Biochemist: The target is a bacterial nucleotidyltransferase domain-containing protein: MNIEISKTEKAVEIIKEEIESKGLKVIKIILFGSRARGDAKEDSDWDLLVLVNKDIPLKIKKEILSNIYRKVAECEKESFEIVITSEKKFLENKNYIGTLSYEVDKEGILIWK

The starting binder is an antibody Fv: VH: QVQLQQSRAELARPGASVKMSCKASGYNFTRYLMQWVKQRPGQALEWIGYIAPFLGKVKNNQKFKDKATLTADKSSSTAYMQLSSLTSDDSAVYYCARESVLDMYWGQGTTLTVSS VL: DIVLTQSPAILSVTPGDSVSLSCRASQSVDNTLHWYQQRSHESPRLLITYVSNLQSGIPSRFSGNGSGTDFTLNINSVETEDFGMYFCQQDLYKPFTFGGGTKLEIK

Folding the sequences together gives this model.
Amino acid sequence: MNIEISKTEKAVEIIKEEIESKGLKVIKIILFGSRARGDAKEDSDWDLLVLVNKDIPLKIKKEILSNIYRKVAECEKESFEIVITSEKKFLENKNYIGTLSYEVDKEGILIWK
Amino acid sequence: QVQLQQSRAELARPGASVKMSCKASGYNFTRYLMQWVKQRPGQALEWIGYIAPFLGKVKNNQKFKDKATLTADKSSSTAYMQLSSLTSDDSAVYYCARESVLDMYWGQGTTLTVSS
Amino acid sequence: DIVLTQSPAILSVTPGDSVSLSCRASQSVDNTLHWYQQRSHESPRLLITYVSNLQSGIPSRFSGNGSGTDFTLNINSVETEDFGMYFCQQDLYKPFTFGGGTKLEIK
């Protein structure tokens, strides 16, 4: 068991609840970045990519993210970086070197579906 | 060269239990989900559930909640499915399938026959 | 549960024909619809994800389109290796569900 991944469990539940409260569906949640590569330091962020079923207007995305960060900060000591994108946009960008989608496709860990 | 080697065909009596295995090689077992799917002859495939070995989390189709128990052993890179209280409706081919972010790799299937 | 209805159940064709296979969902699954091929005595093989994204190693004669509730798998100029079962799958809503399949067979 990788003990570091268990630290994401509360954040994952908050993410699902906030997104679904807006009538959207979470498709997948993927861990990426240094925690996924295995080269993280103790104070490294937990980088989470959240794939959703539809494109989200920027105003709504900002509201969702603000609520998520507030609630996560109330119950977790870990630092999180959360990116929300649609599955369509993720697929469009996965082959472009240097994009987040490319990085996640290469090294991501699928932690929720 | 991803491989999923499923256990041998099983013959069982009604009321018994069986435990099938799906041994993974050629990839990091804990990075991906392991799906389980049932296929009866001439019928649609049915999703049983998955295990996320990294977290030790299981998600079941409610239909199979009391029928199938999913586990994994990280040290042997093996996923298991136990089917309980067998009936003739449990006769099927059972597949494990590894799900990555964008891809799906299927095992060869394990045939279960439940006969009186 | 979301029911995926495939038609026709059986499609008999001659190699070289072009065909379209239908999948209809009982409610919208947006674009979260995937296509599999299963040849006789083989495991399923993923062909297309998210309606139209062709998987690596799948010939370009396969394509998909649709959205919401109505989806189509197209095979342009069927080859002998293409005969077998084809089924759609949705994984937007749990439980994830599969269509009953279309058998593509030689005329």
């Amino acid at each position: 068991m990788n003990i570091e991944i268990s630290k994401t469990e509360k954040a994952v539940e908050i993410i699902k609840e906030e997104i679904e409260s807006k009538g959207l569906k979470v498709i997948k949640i993927i861990l990426f970045g240094s925690r996924a590569r295995g080269d993280a330091k103790e104070d490294s962020d937990w980088d989470l990519l959240v794939l959703v079923n539809k494109d989200i207007p920027l105003k709504i995305k900002k509201e969702i993210l603000s609520n998520i960060y507030r609630k996560v900060a109330e119950c977790e000591k870990e630092s999180f970086e959360i990116v929300i994108t649609s599955e369509k946009k993720f697929l469009e960008n996965k082959n472009y070197i240097g994009t987040l989608s490319y990085e996640v496709d290469k090294e991501g860990i699928l932690i929720w579906k | 060269q991803v491989q999923l080697q499923q256990s041998r065909a099983e013959l069982a009596r009604p009321g018994a239990s069986v435990k099938m295995s799906c041994k993974a090689s050629g990839y990091n077992f804990t990075r991906y989900l392991m799906q389980w799917v049932k296929q009866r002859p001439g019928q649609a495939l049915e999703w049983i559930g998955y295990i996320a070995p990294f977290l030790g989390k299981v998600k079941n189709n409610q239909k199979f909640k009391d029928k199938a128990t999913l586990t994994a052993d990280k040290s042997s890179s093996t996923a298991y499915m136990q089917l309980s209280s067998l009936t003739s409706d449990d006769s099927a081919v059972y597949y494990c399938a590894r799900e990555s972010v964008l891809d799906m790799y299927w095992g060869q299937g394990t045939t279960l026959t439940v006969s009186s | 549960d979301i029911v995926l209805t495939q038609s026709p159940a059986i499609l008999s064709v001659t190699p070289g024909d072009s065909v379209s296979l239908s999948c209809r969902a009982s409610q919208s699954v947006d674009n979260t619809l995937h296509w599999y091929q299963q040849r006789s005595h083989e495991s399923p093989r993923l062909l297309i994800t998210y309606v139209s994204n062709l998987q690596s190693g799948i010939p370009s004669r396969f394509s998909g389109n649709g959205s919401g509730t109505d989806f189509t798998l197209n095979i342009n100029s069927v080859e002998t290796e293409d005969f077998g079962m084809y089924f759609c799958q949705q994984d937007l809503y749990k439980p994830f569900t599969f269509g009953g399949g279309t058998k593509l067979e030689i005329k």

How does it sit?

Structural biologist: Structures and outcomes alike come from computer prediction, with nothing measured in a lab. Numbering is sequential along the heavy chain (HC), light chain (LC) and target.

HC V101 and L102 rest against target F90 and its neighbours, while HC R31 hydrogen-bonds to target backbone. Both chains surround the target's terminal K113, which forms salt bridges with HC E99 and LC D91.

Biochemist: What does LC D30F+L92N+F96L do? The original residues touch target N53, K25 and K113, respectively.

Structural biologist: Predicted binding is much weaker, so the starting design remains the incumbent, our best so far. LC F30 meets target N53 and K54, and LC N92 hydrogen-bonds to target N53. LC L96 only grazes target K113, which may be the costly part.

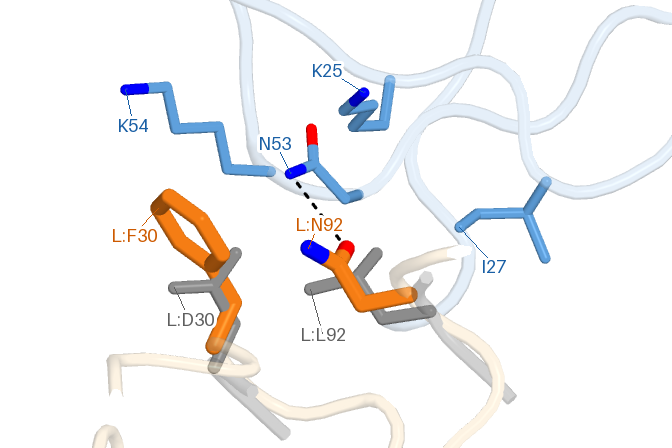
LC L92N+D30F near target K25, N53 and K54, with old side chains gray, new ones orange and target residues blue. These views use one predicted model apiece and draw its polar contacts as dashes; some don't hold up in repeat predictions, and the text doesn't count them.

Biochemist: And LC D91S+K94M? The aspartate pairs with target K113, and the lysine hydrogen-bonds to that residue's backbone.

Structural biologist: This is predicted to destabilize the complex. Both bonds disappear, probably loosening the hold on the target's terminus.

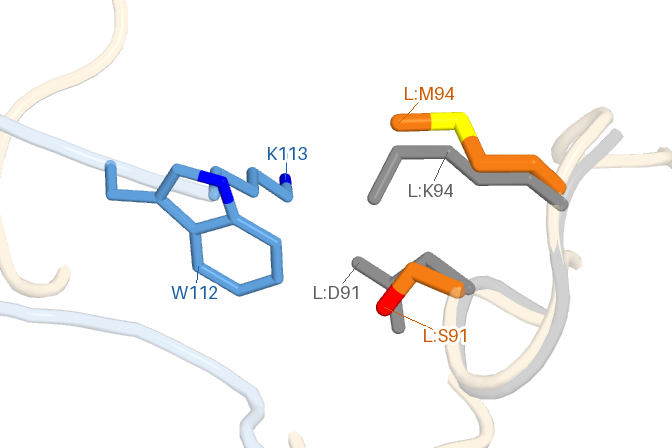
LC K94M+D91S beside target W112 and K113.

Biochemist: LC L92Y+Y93H changes two residues lying against target K25. What follows?

Structural biologist: Predicted binding hardly changes, and the incumbent stays. Both hydrogen-bond to target K25, and the tyrosine also to target N53, but a lost backbone bond between HC R31 and target L110 may offset that.

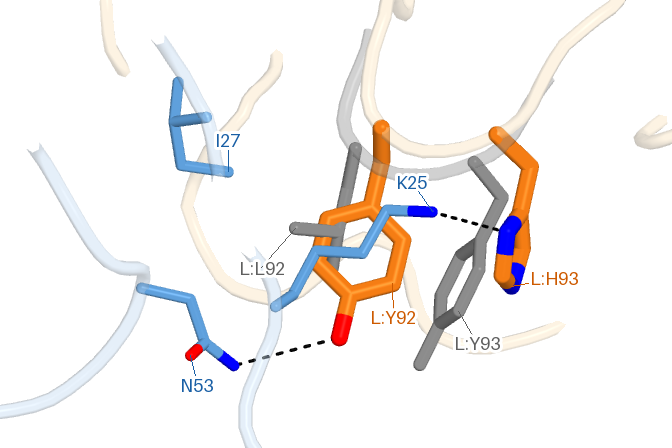
LC L92Y+Y93H with target K25, I27 and N53.

Biochemist: How about HC F54H + LC D30Q? The phenylalanine touches target N2 and I5, and the aspartate bonds to target N53.

Structural biologist: The prediction is about level, so neither is kept. Histidine still touches target I5 and bonds to the I3 backbone, while glutamine preserves the bond to target N53. They seem to be adequate stand-ins.

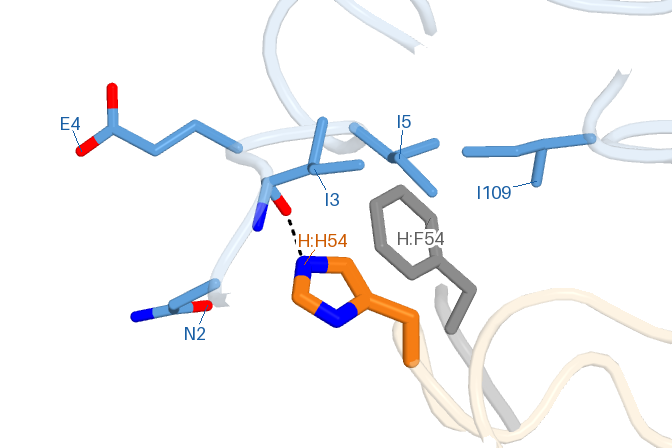
HC F54H near target N2, I3 and I5.

Biochemist: In HC T30I+K57T, the original threonine grazes target I109 and the lysine forms a salt bridge with target E9. The result?

Structural biologist: Predicted binding is stronger, making this the incumbent. HC I30 stays peripheral, HC T57 rests on target E9, and HC F54 moves from target N2 and I5 to L31. That shift might help, but the contacts offer no clear explanation.

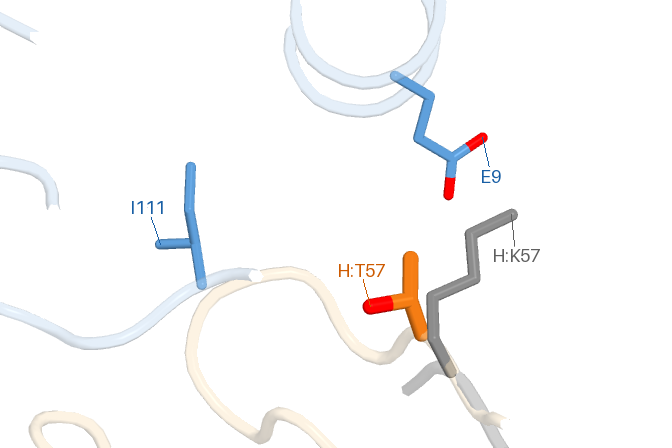
HC K57T with target E9 and I111.

Biochemist: Consider HC N28T+F54Y + LC N53H. HC N28 has no stable contact, HC F54 now touches target L31, W46 and I109, and LC N53 meets target L91.

Structural biologist: The mutant is predicted to stabilize the complex and becomes the incumbent. Tyrosine retains target L31 and I109, and histidine retains target L91. A new backbone hydrogen bond from HC S100 to target K28 may contribute, though no single substitution can be credited.

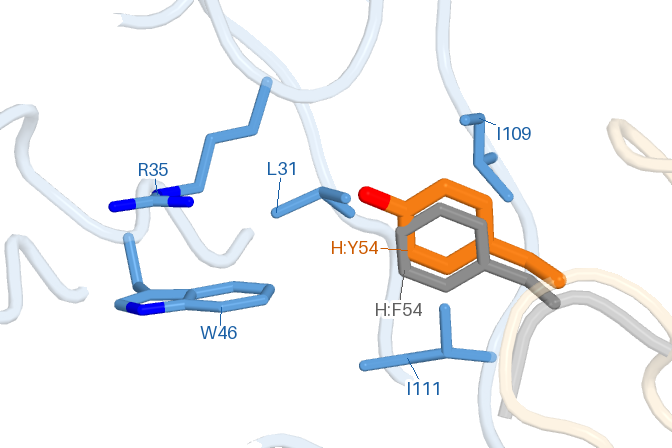
HC F54Y near target L31, W46 and I109.

Biochemist: What about HC K59A + LC D91T+L92F? The lysine sits near like-charged target K16, the aspartate pairs with target K113, and the leucine touches target K25 and N53.

Structural biologist: Predicted binding is far weaker. Alanine removes the repulsion and phenylalanine keeps target K25, but threonine meets target K113 without a charge. Losing that salt bridge plausibly outweighs any relief.

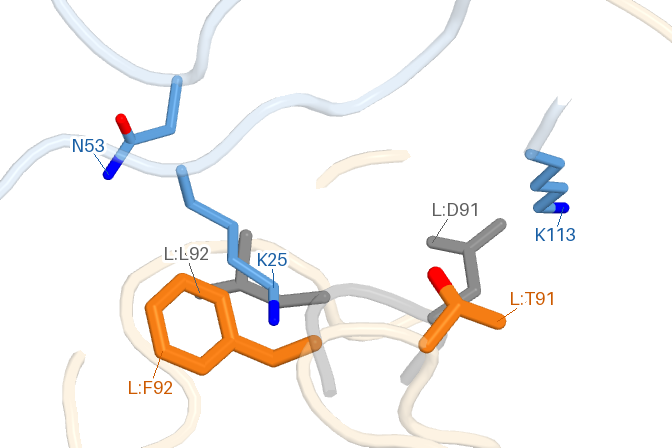
LC L92F+D91T with target K25, N53 and K113.

Biochemist: And HC R31G+V101Y+L102Q? The arginine contacts target E107, I109 and L110, while the other two cover target I30, F90, L91 and K94.

Structural biologist: These are predicted to destabilize the complex severely. The binder cannot be placed reliably, so there are no new contacts to interpret.

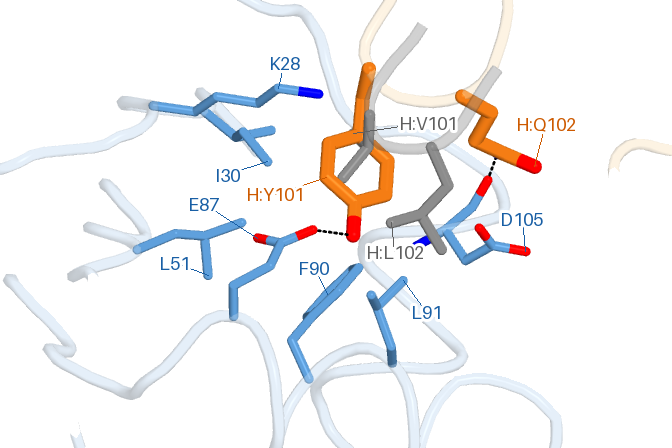
HC V101Y+L102Q with target I30, F90 and L91.

Biochemist: Take HC S100G+V101I + LC T32V. Both HC backbones bond to target K28, HC V101 touches target I30 and F90, and the threonine brushes target I27.

Structural biologist: Stronger predicted binding makes this the incumbent. The backbone bonds persist, LC V32 remains marginal, and isoleucine additionally reaches target V104 and L110. Its extra carbon may fill that hydrophobic patch better, although its effect isn't isolated.

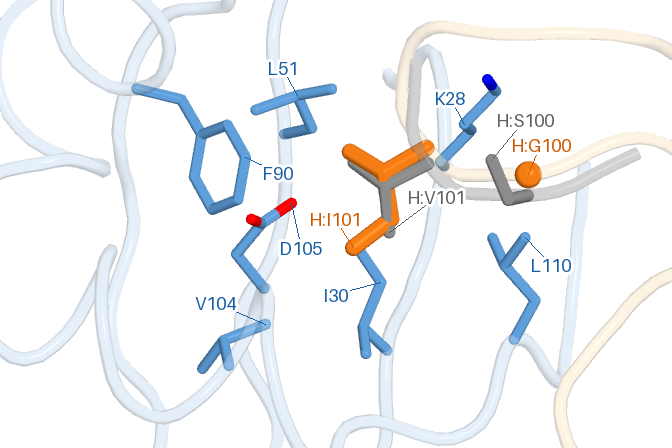
HC V101I+S100G among target K28, I30, F90, V104 and L110.

Biochemist: How does HC L33R+L55T + LC Y93F fare? HC L33 touches target L110 and K113, HC L55 covers target I5, T8 and I111, and the tyrosine meets target K25.

Structural biologist: It is predicted to destabilize the complex greatly. Phenylalanine keeps target K25, but threonine touches only target S6. Arginine bonds to the backbone of target K113 while bringing positive charge beside it. That charge and the lost hydrophobic packing are both suspects.

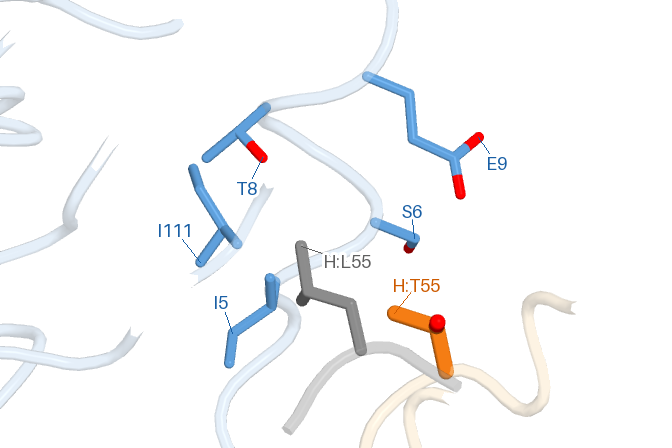
HC L55T near target I5, S6, T8 and I111.

Biochemist: And HC Y50K+Y54L+L102V? HC Y50 bonds to the backbone of target K113, HC Y54 touches target L31 and I109, and the leucine covers target F90, L91 and K94.

Structural biologist: Predicted binding weakens sharply. Valine keeps the same partners, while HC L54 shifts to target I3 and I5. The new lysine lies against target K113 without the hydrogen bond, again suggesting unfavorable charge.

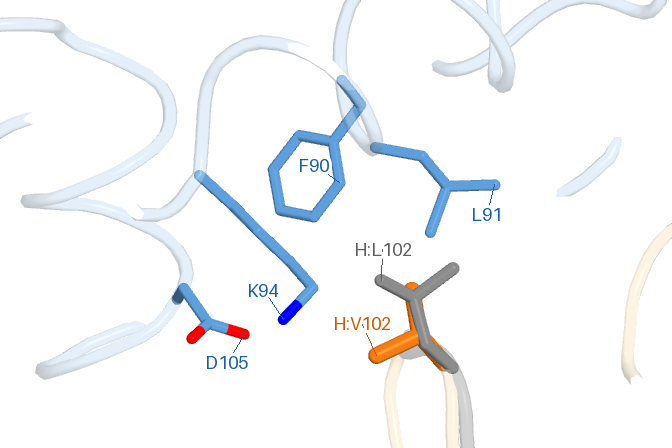
HC L102V against target F90, L91 and K94.

Biochemist: What of HC Q35L+Y50F? The glutamine skims target K113, to which that tyrosine bonds.

Structural biologist: There is little predicted difference, so the incumbent stands. Leucine makes no lasting contact, and phenylalanine still lies against target K113. The ring apparently suffices without its hydroxyl.

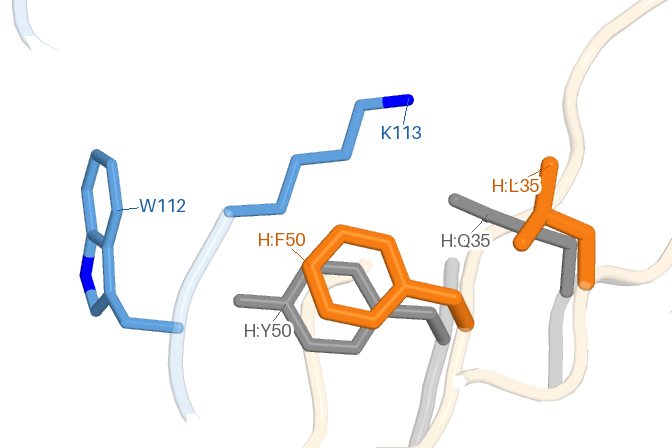
HC Y50F+Q35L beside target W112 and K113.

Biochemist: Then HC Y32F+Y50W+I101E? The tyrosines graze target L110 and bond to K113, respectively, and the isoleucine occupies the hydrophobic patch.

Structural biologist: Binding is predicted to be weaker. Both aromatic replacements keep their contacts, but glutamate loses target I30, V104 and L110 and approaches target D105. Poorer packing and repulsion between the acids are likely causes.

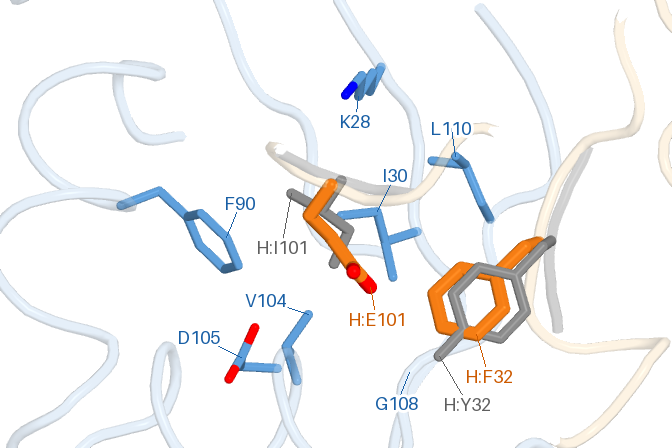
HC I101E+Y32F with target I30, F90, D105 and L110.

Biochemist: What happens with HC Y54F+V58T + LC K94S? The tyrosine touches target L31 and I109, the valine has no regular partner, and the lysine bonds to target K113.

Structural biologist: Predicted binding is essentially unchanged, and none is kept. Phenylalanine holds the same partners, while threonine and serine have none. HC K59 now bonds to the backbone of target K113, perhaps compensating.

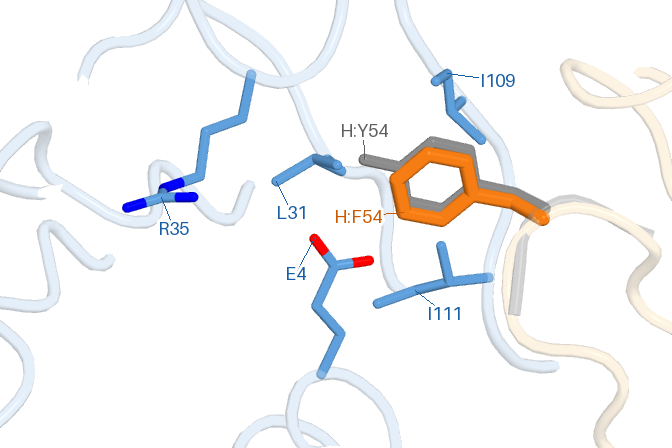
HC Y54F near target L31 and I109.

Biochemist: And HC Q35Y+E99Y? The glutamine brushes target K113, while the glutamate forms salt bridges with target K28 and K113.

Structural biologist: The pair is predicted to destabilize the complex. HC Y35 stays marginal. HC Y99 touches both lysines and hydrogen-bonds to target K28, but a neutral ring probably cannot replace the charge pairing.

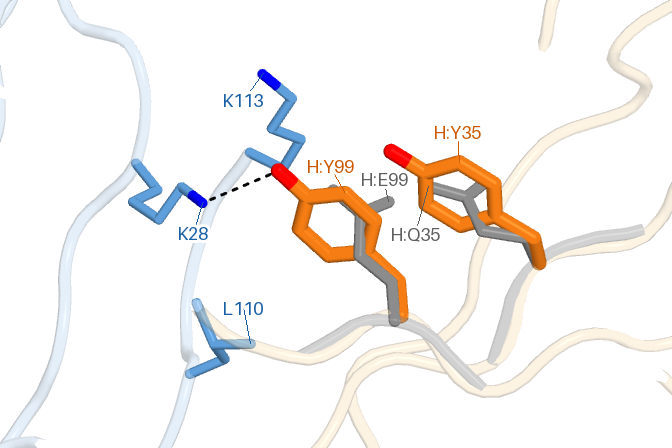
HC E99Y+Q35Y with target K28, L110 and K113.

Biochemist: How about HC A52Y + LC Y50H+H53W? The alanine touches target I111, LC Y50 meets target I27 and E87, and LC H53 rests on target L91.

Structural biologist: Much weaker binding is predicted. The new tyrosine keeps target I111, histidine bonds to target E87, and tryptophan adds target E92. However, HC R31 loses its backbone bond with target L110, and HC Y54 leaves target L31. Added bulk may displace these loops.

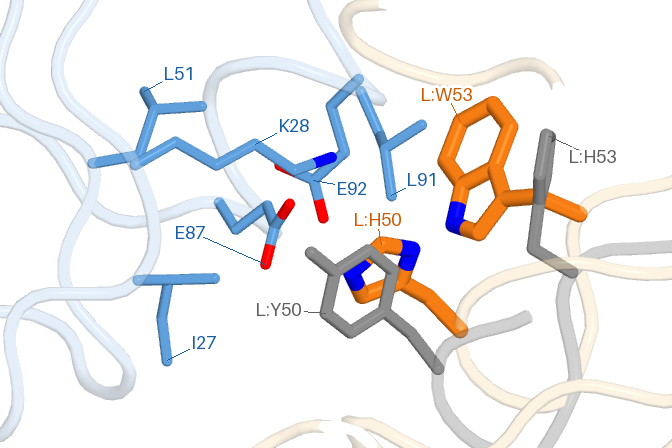
LC Y50H+H53W near target I27, E87, L91 and E92.

Biochemist: Which design is best overall?

Structural biologist: The incumbent carrying HC N28T+T30I+F54Y+K57T+S100G+V101I and LC T32V+N53H, whose predicted binding is far stronger than the starting design's: VH: QVQLQQSRAELARPGASVKMSCKASGYTFIRYLMQWVKQRPGQALEWIGYIAPYLGTVKNNQKFKDKATLTADKSSSTAYMQLSSLTSDDSAVYYCAREGILDMYWGQGTTLTVSS VL: DIVLTQSPAILSVTPGDSVSLSCRASQSVDNVLHWYQQRSHESPRLLITYVSHLQSGIPSRFSGNGSGTDFTLNINSVETEDFGMYFCQQDLYKPFTFGGGTKLEIK

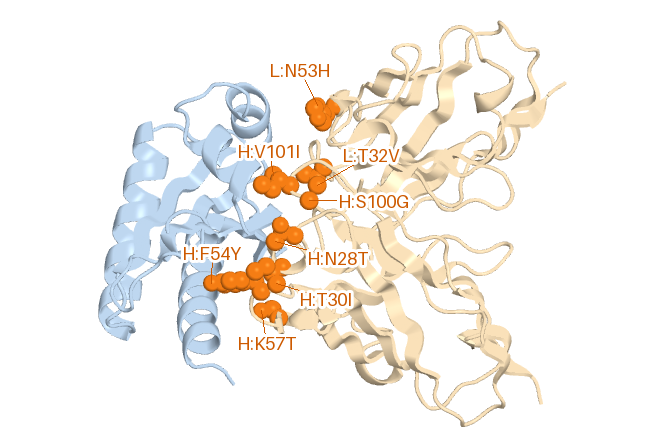
The final complex, with the target pale blue, the binder pale orange and substituted side chains as orange spheres.

Biochemist: So what does this target want?

Structural biologist: The substitutions come in groups, so individual preferences are inferences. The predictions favor aliphatic side chains, HC I101 and L102, on the patch around target F90. They also favor acids facing the lysines: HC E99 for target K28 and K113, and LC D91 for target K113. Around these, the best design has HC R31 bonding to target backbone, aromatic rings at HC 50, HC 54 and LC 96, and leucines at HC 33 and 55.

They disfavor removing those acids, adding positive charge at HC 33 or 50, or placing an acid at HC 101. Enlarging HC 52 and LC 53 together also looks risky.